# Changing an antibody Fv against a Brachyspira HMA domain-containing protein

The target is an HMA domain-containing protein from Brachyspira: MKNVTIKIKGMGCQNCVKAVTEELSALDGVSKVNVSLENACAEVEYDESKVSTDKMLDTIKELEYEPSL

The starting Fv, with heavy (HC) and light (LC) chains each numbered sequentially: VH: EVQLVESGGGLVQPGGSLRLSCAASGFTIYNYPMHWVRQAPGKGLEWVAYIFLKDGDTYYADSVKGRFTISADTSKNTAYLQMNSLRAEDTAVYYCARNADDEDLGPYSGPYFLYWGQGTLVTVSS VL: DIQMTQSPSSLSASVGDRVTITCRASQSISDYLAWYQQKPGKAPKLLIYSASYLLSGVPSRFSGSRSGTDFTLTISSLQPEDFATYYCQQSRTRRLTFGQGTKVEIK

The two are predicted to dock like this:
Amino acid sequence: MKNVTIKIKGMGCQNCVKAVTEELSALDGVSKVNVSLENACAEVEYDESKVSTDKMLDTIKELEYEPSL
Amino acid sequence: EVQLVESGGGLVQPGGSLRLSCAASGFTIYNYPMHWVRQAPGKGLEWVAYIFLKDGDTYYADSVKGRFTISADTSKNTAYLQMNSLRAEDTAVYYCARNADDEDLGPYSGPYFLYWGQGTLVTVSS
Amino acid sequence: DIQMTQSPSSLSASVGDRVTITCRASQSISDYLAWYQQKPGKAPKLLIYSASYLLSGVPSRFSGSRSGTDFTLTISSLQPEDFATYYCQQSRTRRLTFGQGTKVEIK
């Protein structure tokens, strides 16, 4: 199990936090997601054999936010 | 009491420029995402642009990207929409709107617009 | 990009009728949907947020529901003041999109 912090530009509300949390949590291999509006980031615990950080970035981009590592 | 008042609309020729203002009262514009939404005569609503000063963040609809710039001045508590290279299809009433916050909608705070200005008309015509 | 398709484009109904307006999303948007009422010359007015929650002060004859990607605004007993155009708006993505609108006319 690994942890990653993903910076996310463009979140301004709880609506955004909920949407990002739902999409990241739905990825197979993700066990924990904590999205912080205050810190503009997502903290993700995941199984690196099942899911990549690139997949997480693509997932957030599909919501049209701007993620980075 | 939250209030938004747009100004700066008018008649402009194609290729021209215009700057809209959205004067806010009852809250500090720095702390809230602000939006521009437009409506062409007899048509529906179209989201145009977003600014969140706290994050230094802006975002635009594809139809206006590269031509319009959203900005804000915290000392005047006012958001702006600078519109360049105007086209006939930019003719619309332009509204500013603010995100709902936690005191408005609790866990559903976001771009559900309880607060709108009354709009300012922009006409782009030869 | 998420397209929101409203139907019908317009309708006519009598006072007291049950009116139903539908909005279909081109992909899943969960419950990230709002309904607005707009009267001529006025800014839109929020009625319903998160698909089904009625904003405080909006008459209880208005309700919203979701079935998959289909969203419904219902007016249980149409009143003369309900003559307006109604819009749905998705908020799942950063770019917001509105339906084309439904004009409700009173016979």

All structures and binding effects here come from computed models of the complex, not from measurements.

## 1. HC Y59R + LC S30T + LC T93G

Predicted affinity is much lower with HC Y59R + LC S30T + LC T93G, so the starting Fv remains the baseline. Originally, LC T93 in CDR-L3 rests against target L63 and E64, while HC Y59 and LC S30 only graze the target. The variant cannot be placed reliably, and no single change can be blamed.

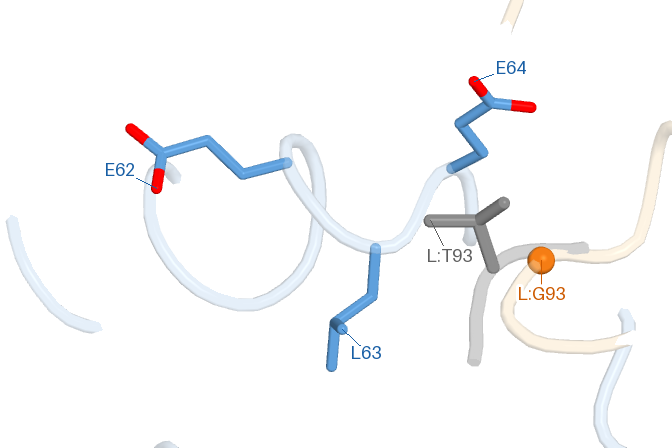
LC T93G near target E62, L63 and E64, with the old side chain gray, the new one orange and target residues blue. Each close-up shows one of several predicted models, with close polar atoms joined by dashes; some don't hold up in repeat predictions, and the text doesn't count them.

## 2. HC P33S

HC P33S lowers predicted affinity. The CDR-H1 proline sits against target G12, whereas serine makes no lasting contact. HC Y50 gains a hydrogen bond to the target G10 backbone, but HC S109 loses one to the target Q14 backbone, so the cost may extend beyond the changed site.

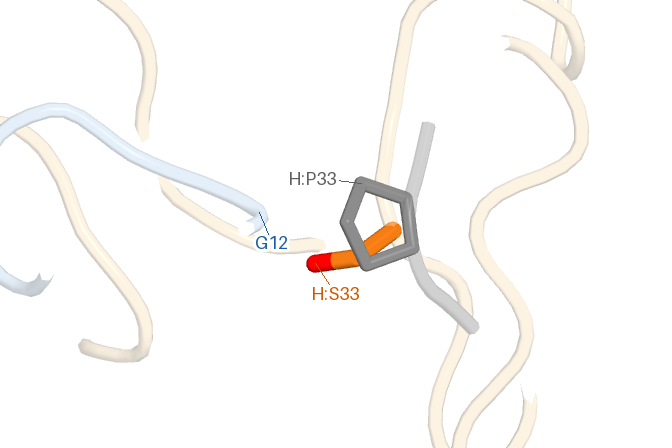
HC P33S beside target G12.

## 3. HC Y59K + HC P111H + LC R94W

With HC Y59K + HC P111H + LC R94W, predicted affinity is far lower. In the baseline, HC P111 in CDR-H3 contacts target N15, and LC R94 in CDR-L3 lies along target E64 and Y65 and forms a salt bridge with E66. Losing that charge pair could hurt, but the changes come together and yield no trustworthy binding geometry.

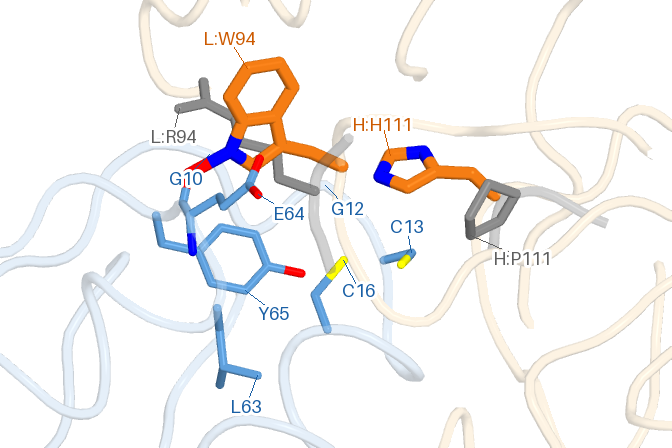
LC R94W + HC P111H with target G10, G12, C13, C16, L63, E64 and Y65.

## 4. LC T93P

The LC T93P variant has lower predicted affinity. Proline touches target L63 and E64 just as threonine does, and HC Y50 gains a hydrogen bond to the target G10 backbone. The contacts do not explain the drop; proline may constrain CDR-L3 unfavorably.

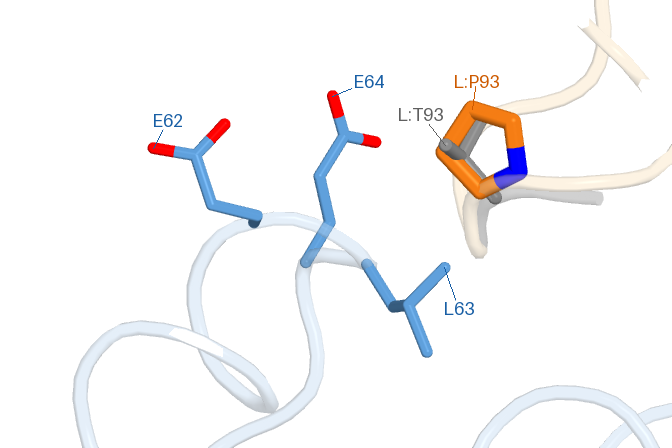
LC T93P beside target E62, L63 and E64.

## 5. LC Y32F

LC Y32F gives higher predicted affinity and becomes the baseline. The CDR-L1 ring still covers N15, K18, A19 and E22 on a target helix, but gives up its hydrogen bonds to E22 and the A19 backbone. LC S30 now bonds to target E22, and HC Y108 settles against target K18. The hydroxyl seems dispensable, perhaps because a neighbor can satisfy the glutamate while the ring supplies the packing.

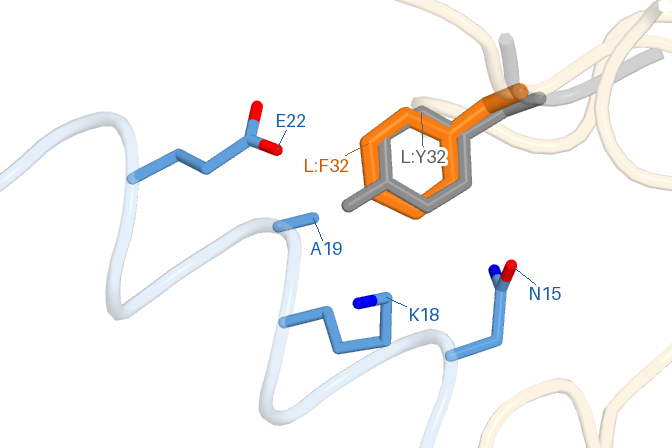
LC Y32F with target N15, K18, A19 and E22.

## 6. LC R92H + LC R94Q + LC R95S

Predicted affinity is lower for LC R92H + LC R94Q + LC R95S. These CDR-L3 arginines form salt bridges: LC R92 with target E22 and E23, LC R94 with target E66, and LC R95 with target E64. The replacements offer hydrogen bonds and retain some packing, but lose all those bridges. This acidic surface appears to prefer positive charge to polarity alone, though the positions' shares cannot be separated.

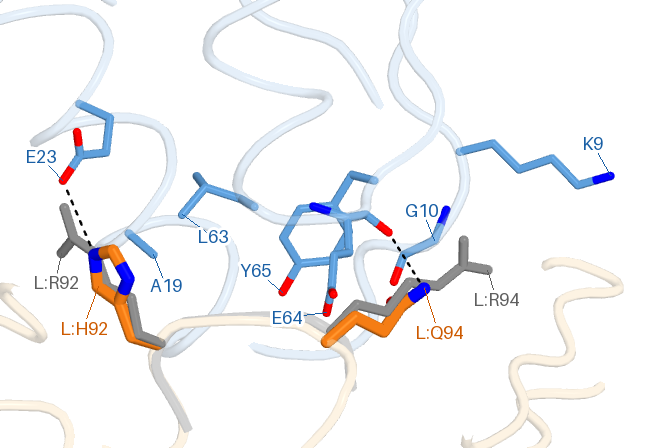
LC R94Q + LC R92H with target K9, G10, A19, E23, L63, E64 and Y65.

## 7. HC L53T

HC L53T raises predicted affinity and is carried forward. Neither leucine nor threonine at this CDR-H2 position holds a contact with the target, so the contacts leave the gain unexplained. An indirect effect on the loop is possible.

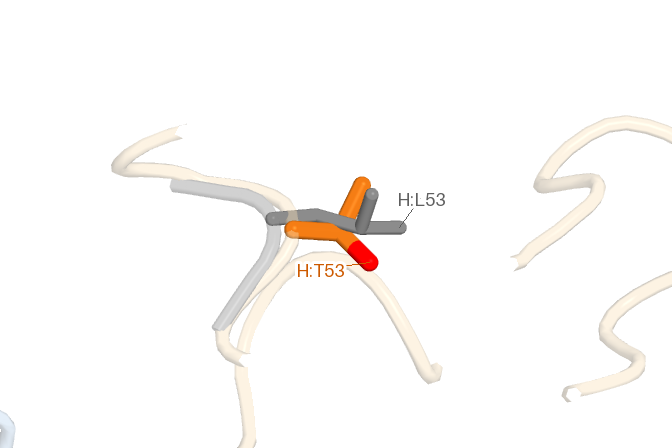
HC L53T, with no target residue near enough to draw.

## 8. LC R92Y

LC R92Y leaves predicted affinity lower than the baseline's. Tyrosine lies against target A19, E23 and L63 and hydrogen-bonds to E23, but arginine's salt bridges to E22 and E23 disappear. LC T93 also slips off target E64. A neutral ring is apparently a poor substitute for a charge that reaches both glutamates.

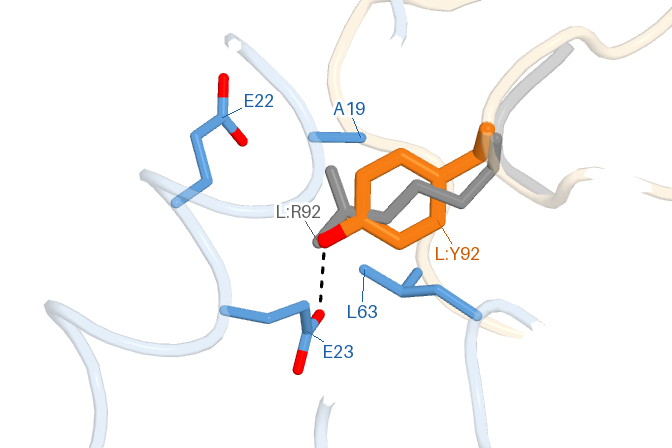
LC R92Y among target A19, E22, E23 and L63.

## 9. HC P33N + HC F52N + HC P107E

Predicted affinity is much higher with HC P33N + HC F52N + HC P107E, and all three enter the baseline. In CDR-H3, HC P107 only brushes target Q14 and K18, whereas glutamate packs against K18 and forms a salt bridge with it. Both asparagines merely skim target G12, where the old residues made firm contact.

Elsewhere, HC Y50 hydrogen-bonds to the target G10 backbone and HC Y59 engages target E64, while LC T93 and the LC R95 backbone release it. The new charge pair is a plausible contributor, but this variant does not isolate it.

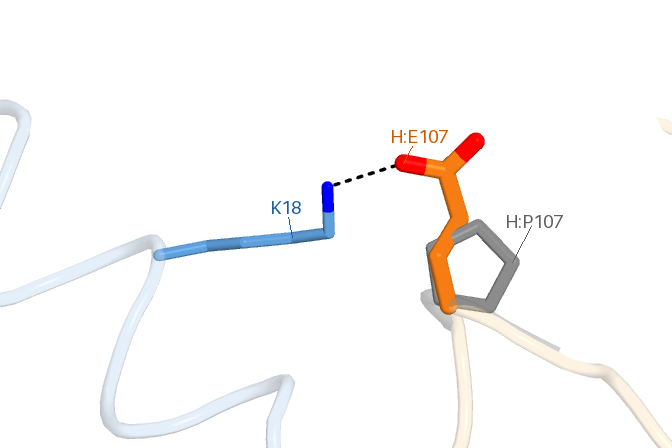
HC P107E beside target K18.

## 10. LC T93F

LC T93F leaves predicted affinity about the same, and the baseline keeps threonine. Phenylalanine retains target L63 and reaches E62, and the LC R95 backbone bonds to target E64 again. However, LC F32 loses target E22 and LC R92 loses target A19, so gains and losses may cancel.

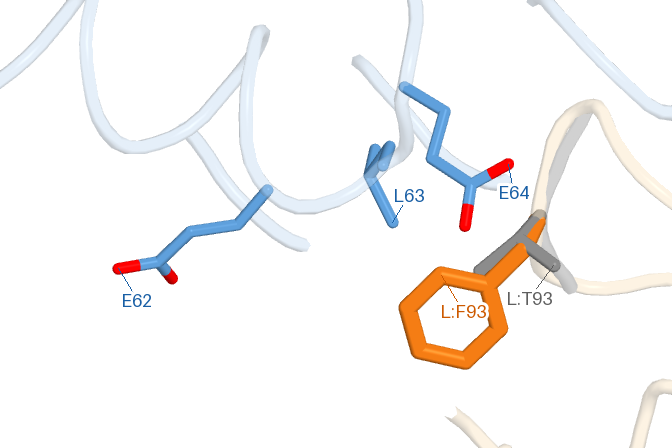
LC T93F with target E62, L63 and E64.

## 11. HC N52T

HC N52T makes predicted affinity much lower. Asparagine's faint contact with target G12 vanishes, which seems too little to explain the drop. HC Y59 also leaves target E64, and LC R94 loses its hydrogen bond to that residue's backbone, although other contacts form, including HC D57 with target K9. The branched threonine may reshape CDR-H2.

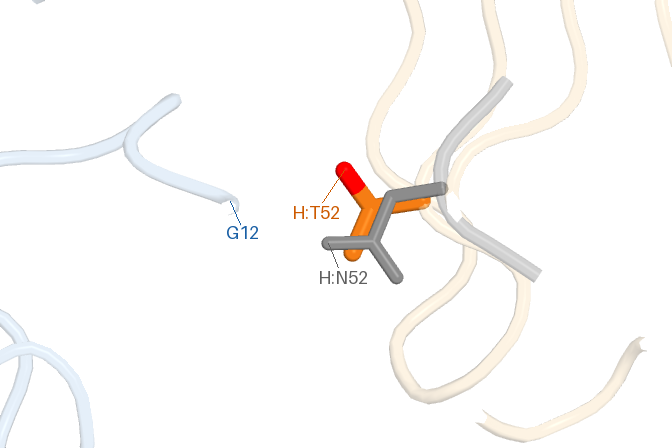
HC N52T near target G12.

## 12. LC R94F

For LC R94F, predicted affinity is far lower. Arginine hydrogen-bonds to the backbone at target L63 and E64, lies along E64 and Y65, and pairs with E66. Phenylalanine has neither the charge nor the side-chain donors, a likely handicap, although the modelled complex is too uncertain to show its contacts.

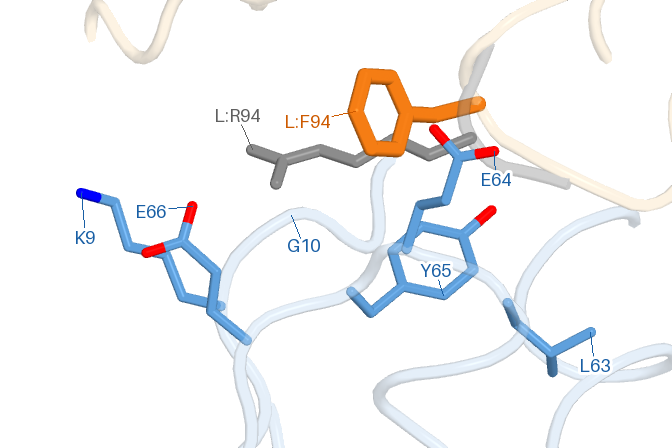
LC R94F overlaid on the baseline's pose, with target K9, G10, L63, E64, Y65 and E66.

## 13. LC R94P

LC R94P yields much lower predicted affinity. Proline still touches target E64 and Y65, but the E66 salt bridge and arginine's hydrogen bonds are gone, including the backbone pairing with target L63. HC Y50 and HC Y59 lose contacts too. Proline has no charge or backbone NH, and packing alone appears insufficient here.

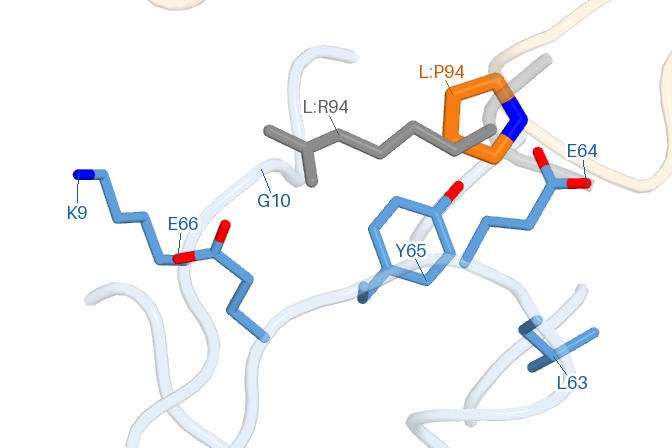
LC R94P with target K9, G10, L63, E64, Y65 and E66.

## 14. HC N99R

Predicted affinity comes out lower with HC N99R. This CDR-H3 asparagine just grazes target C13, and arginine finds no stable target partner. Further along the loop, HC E107 and HC Y108 both lose target K18, suggesting that the larger, positive side chain disturbs CDR-H3.

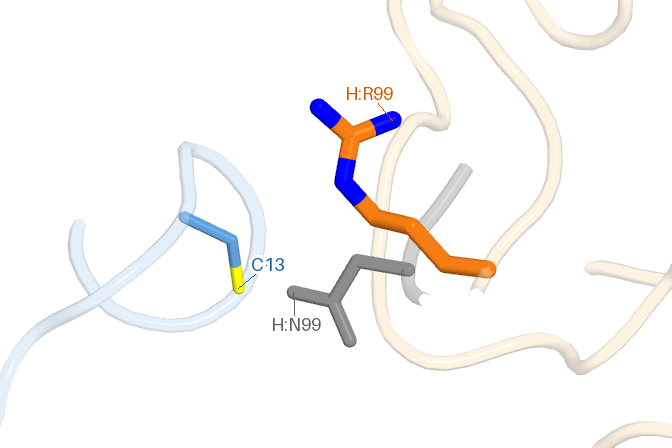
HC N99R near target C13.

## 15. HC Y59L

HC Y59L results in lower predicted affinity. The CDR-H2 tyrosine rests on target E64 and hydrogen-bonds to it, while the shorter, nonpolar leucine holds no contact. LC T93 and LC R95 regain contacts with target E64, apparently without making up the difference.

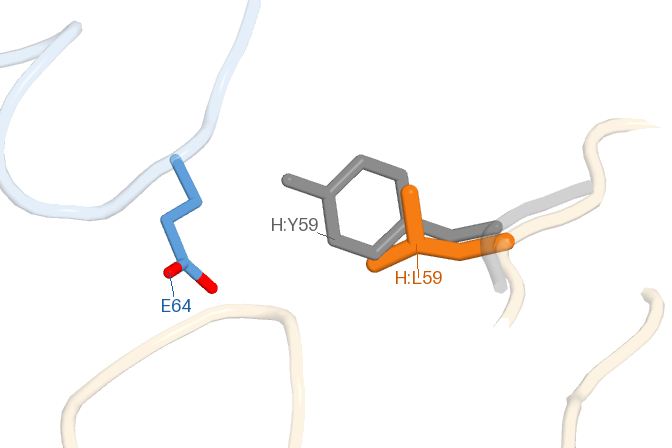
HC Y59L beside target E64.

## 16. LC F32L

With LC F32L, predicted affinity is lower. Leucine keeps target K18 and A19 but misses N15 and E22. LC D31 forms a salt bridge with target K18 as HC E107 and HC Y108 lose it. Despite new hydrogen bonds elsewhere, a broad aromatic ring seems to suit this helix better.

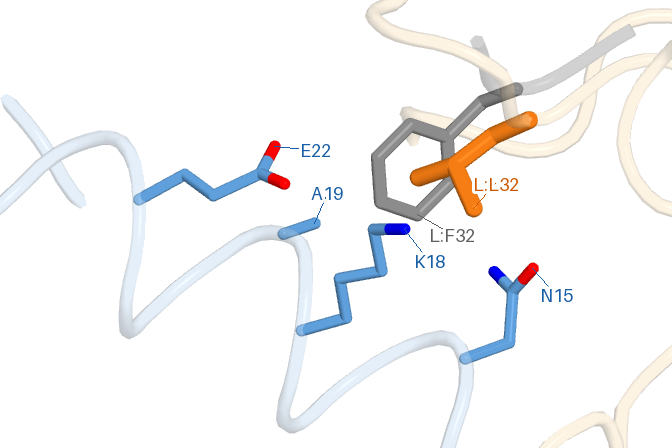
LC F32L with target N15, K18, A19 and E22.

## The resulting design

The best design is variant 9, carrying HC P33N + HC F52N + HC L53T + HC P107E + LC Y32F. Its predicted affinity is much higher than the starting Fv's, and its interface is modelled with confidence.

Its sequence: VH: EVQLVESGGGLVQPGGSLRLSCAASGFTIYNYNMHWVRQAPGKGLEWVAYINTKDGDTYYADSVKGRFTISADTSKNTAYLQMNSLRAEDTAVYYCARNADDEDLGEYSGPYFLYWGQGTLVTVSS VL: DIQMTQSPSSLSASVGDRVTITCRASQSISDFLAWYQQKPGKAPKLLIYSASYLLSGVPSRFSGSRSGTDFTLTISSLQPEDFATYYCQQSRTRRLTFGQGTKVEIK

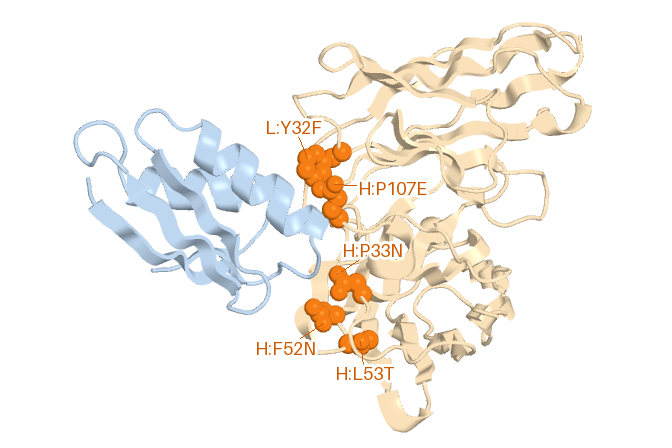
The whole final complex, with the target pale blue, the binder pale orange and the changed side chains as orange spheres.

## What this target wants from a binder

The predictions favor a positive CDR-L3 facing the target's glutamates. LC R94 appears especially important, combining backbone hydrogen bonds, packing and a salt bridge to target E66. LC R92 pairs with target E22 and E23, and LC R95, never changed alone, pairs with target E64.

On the target's N15 to E22 helix face, the models prefer phenylalanine at LC 32 to tyrosine or leucine. HC S109, HC P111 and HC Y112 surround target N15, while HC E107 and HC Y108 hold target K18. The support for an acid at HC 107 comes from a combined change.

In CDR-H2, they favor tyrosine at HC 59 to reach target E64, asparagine over threonine at HC 52, and threonine over leucine at HC 53, even though the last two positions make little or no contact.

The predictions argue against neutralizing the CDR-L3 arginines, placing proline at LC 93 or LC 94, serine at HC 33, or arginine at HC 99. Extra aromatic bulk at LC 93 brings no predicted benefit.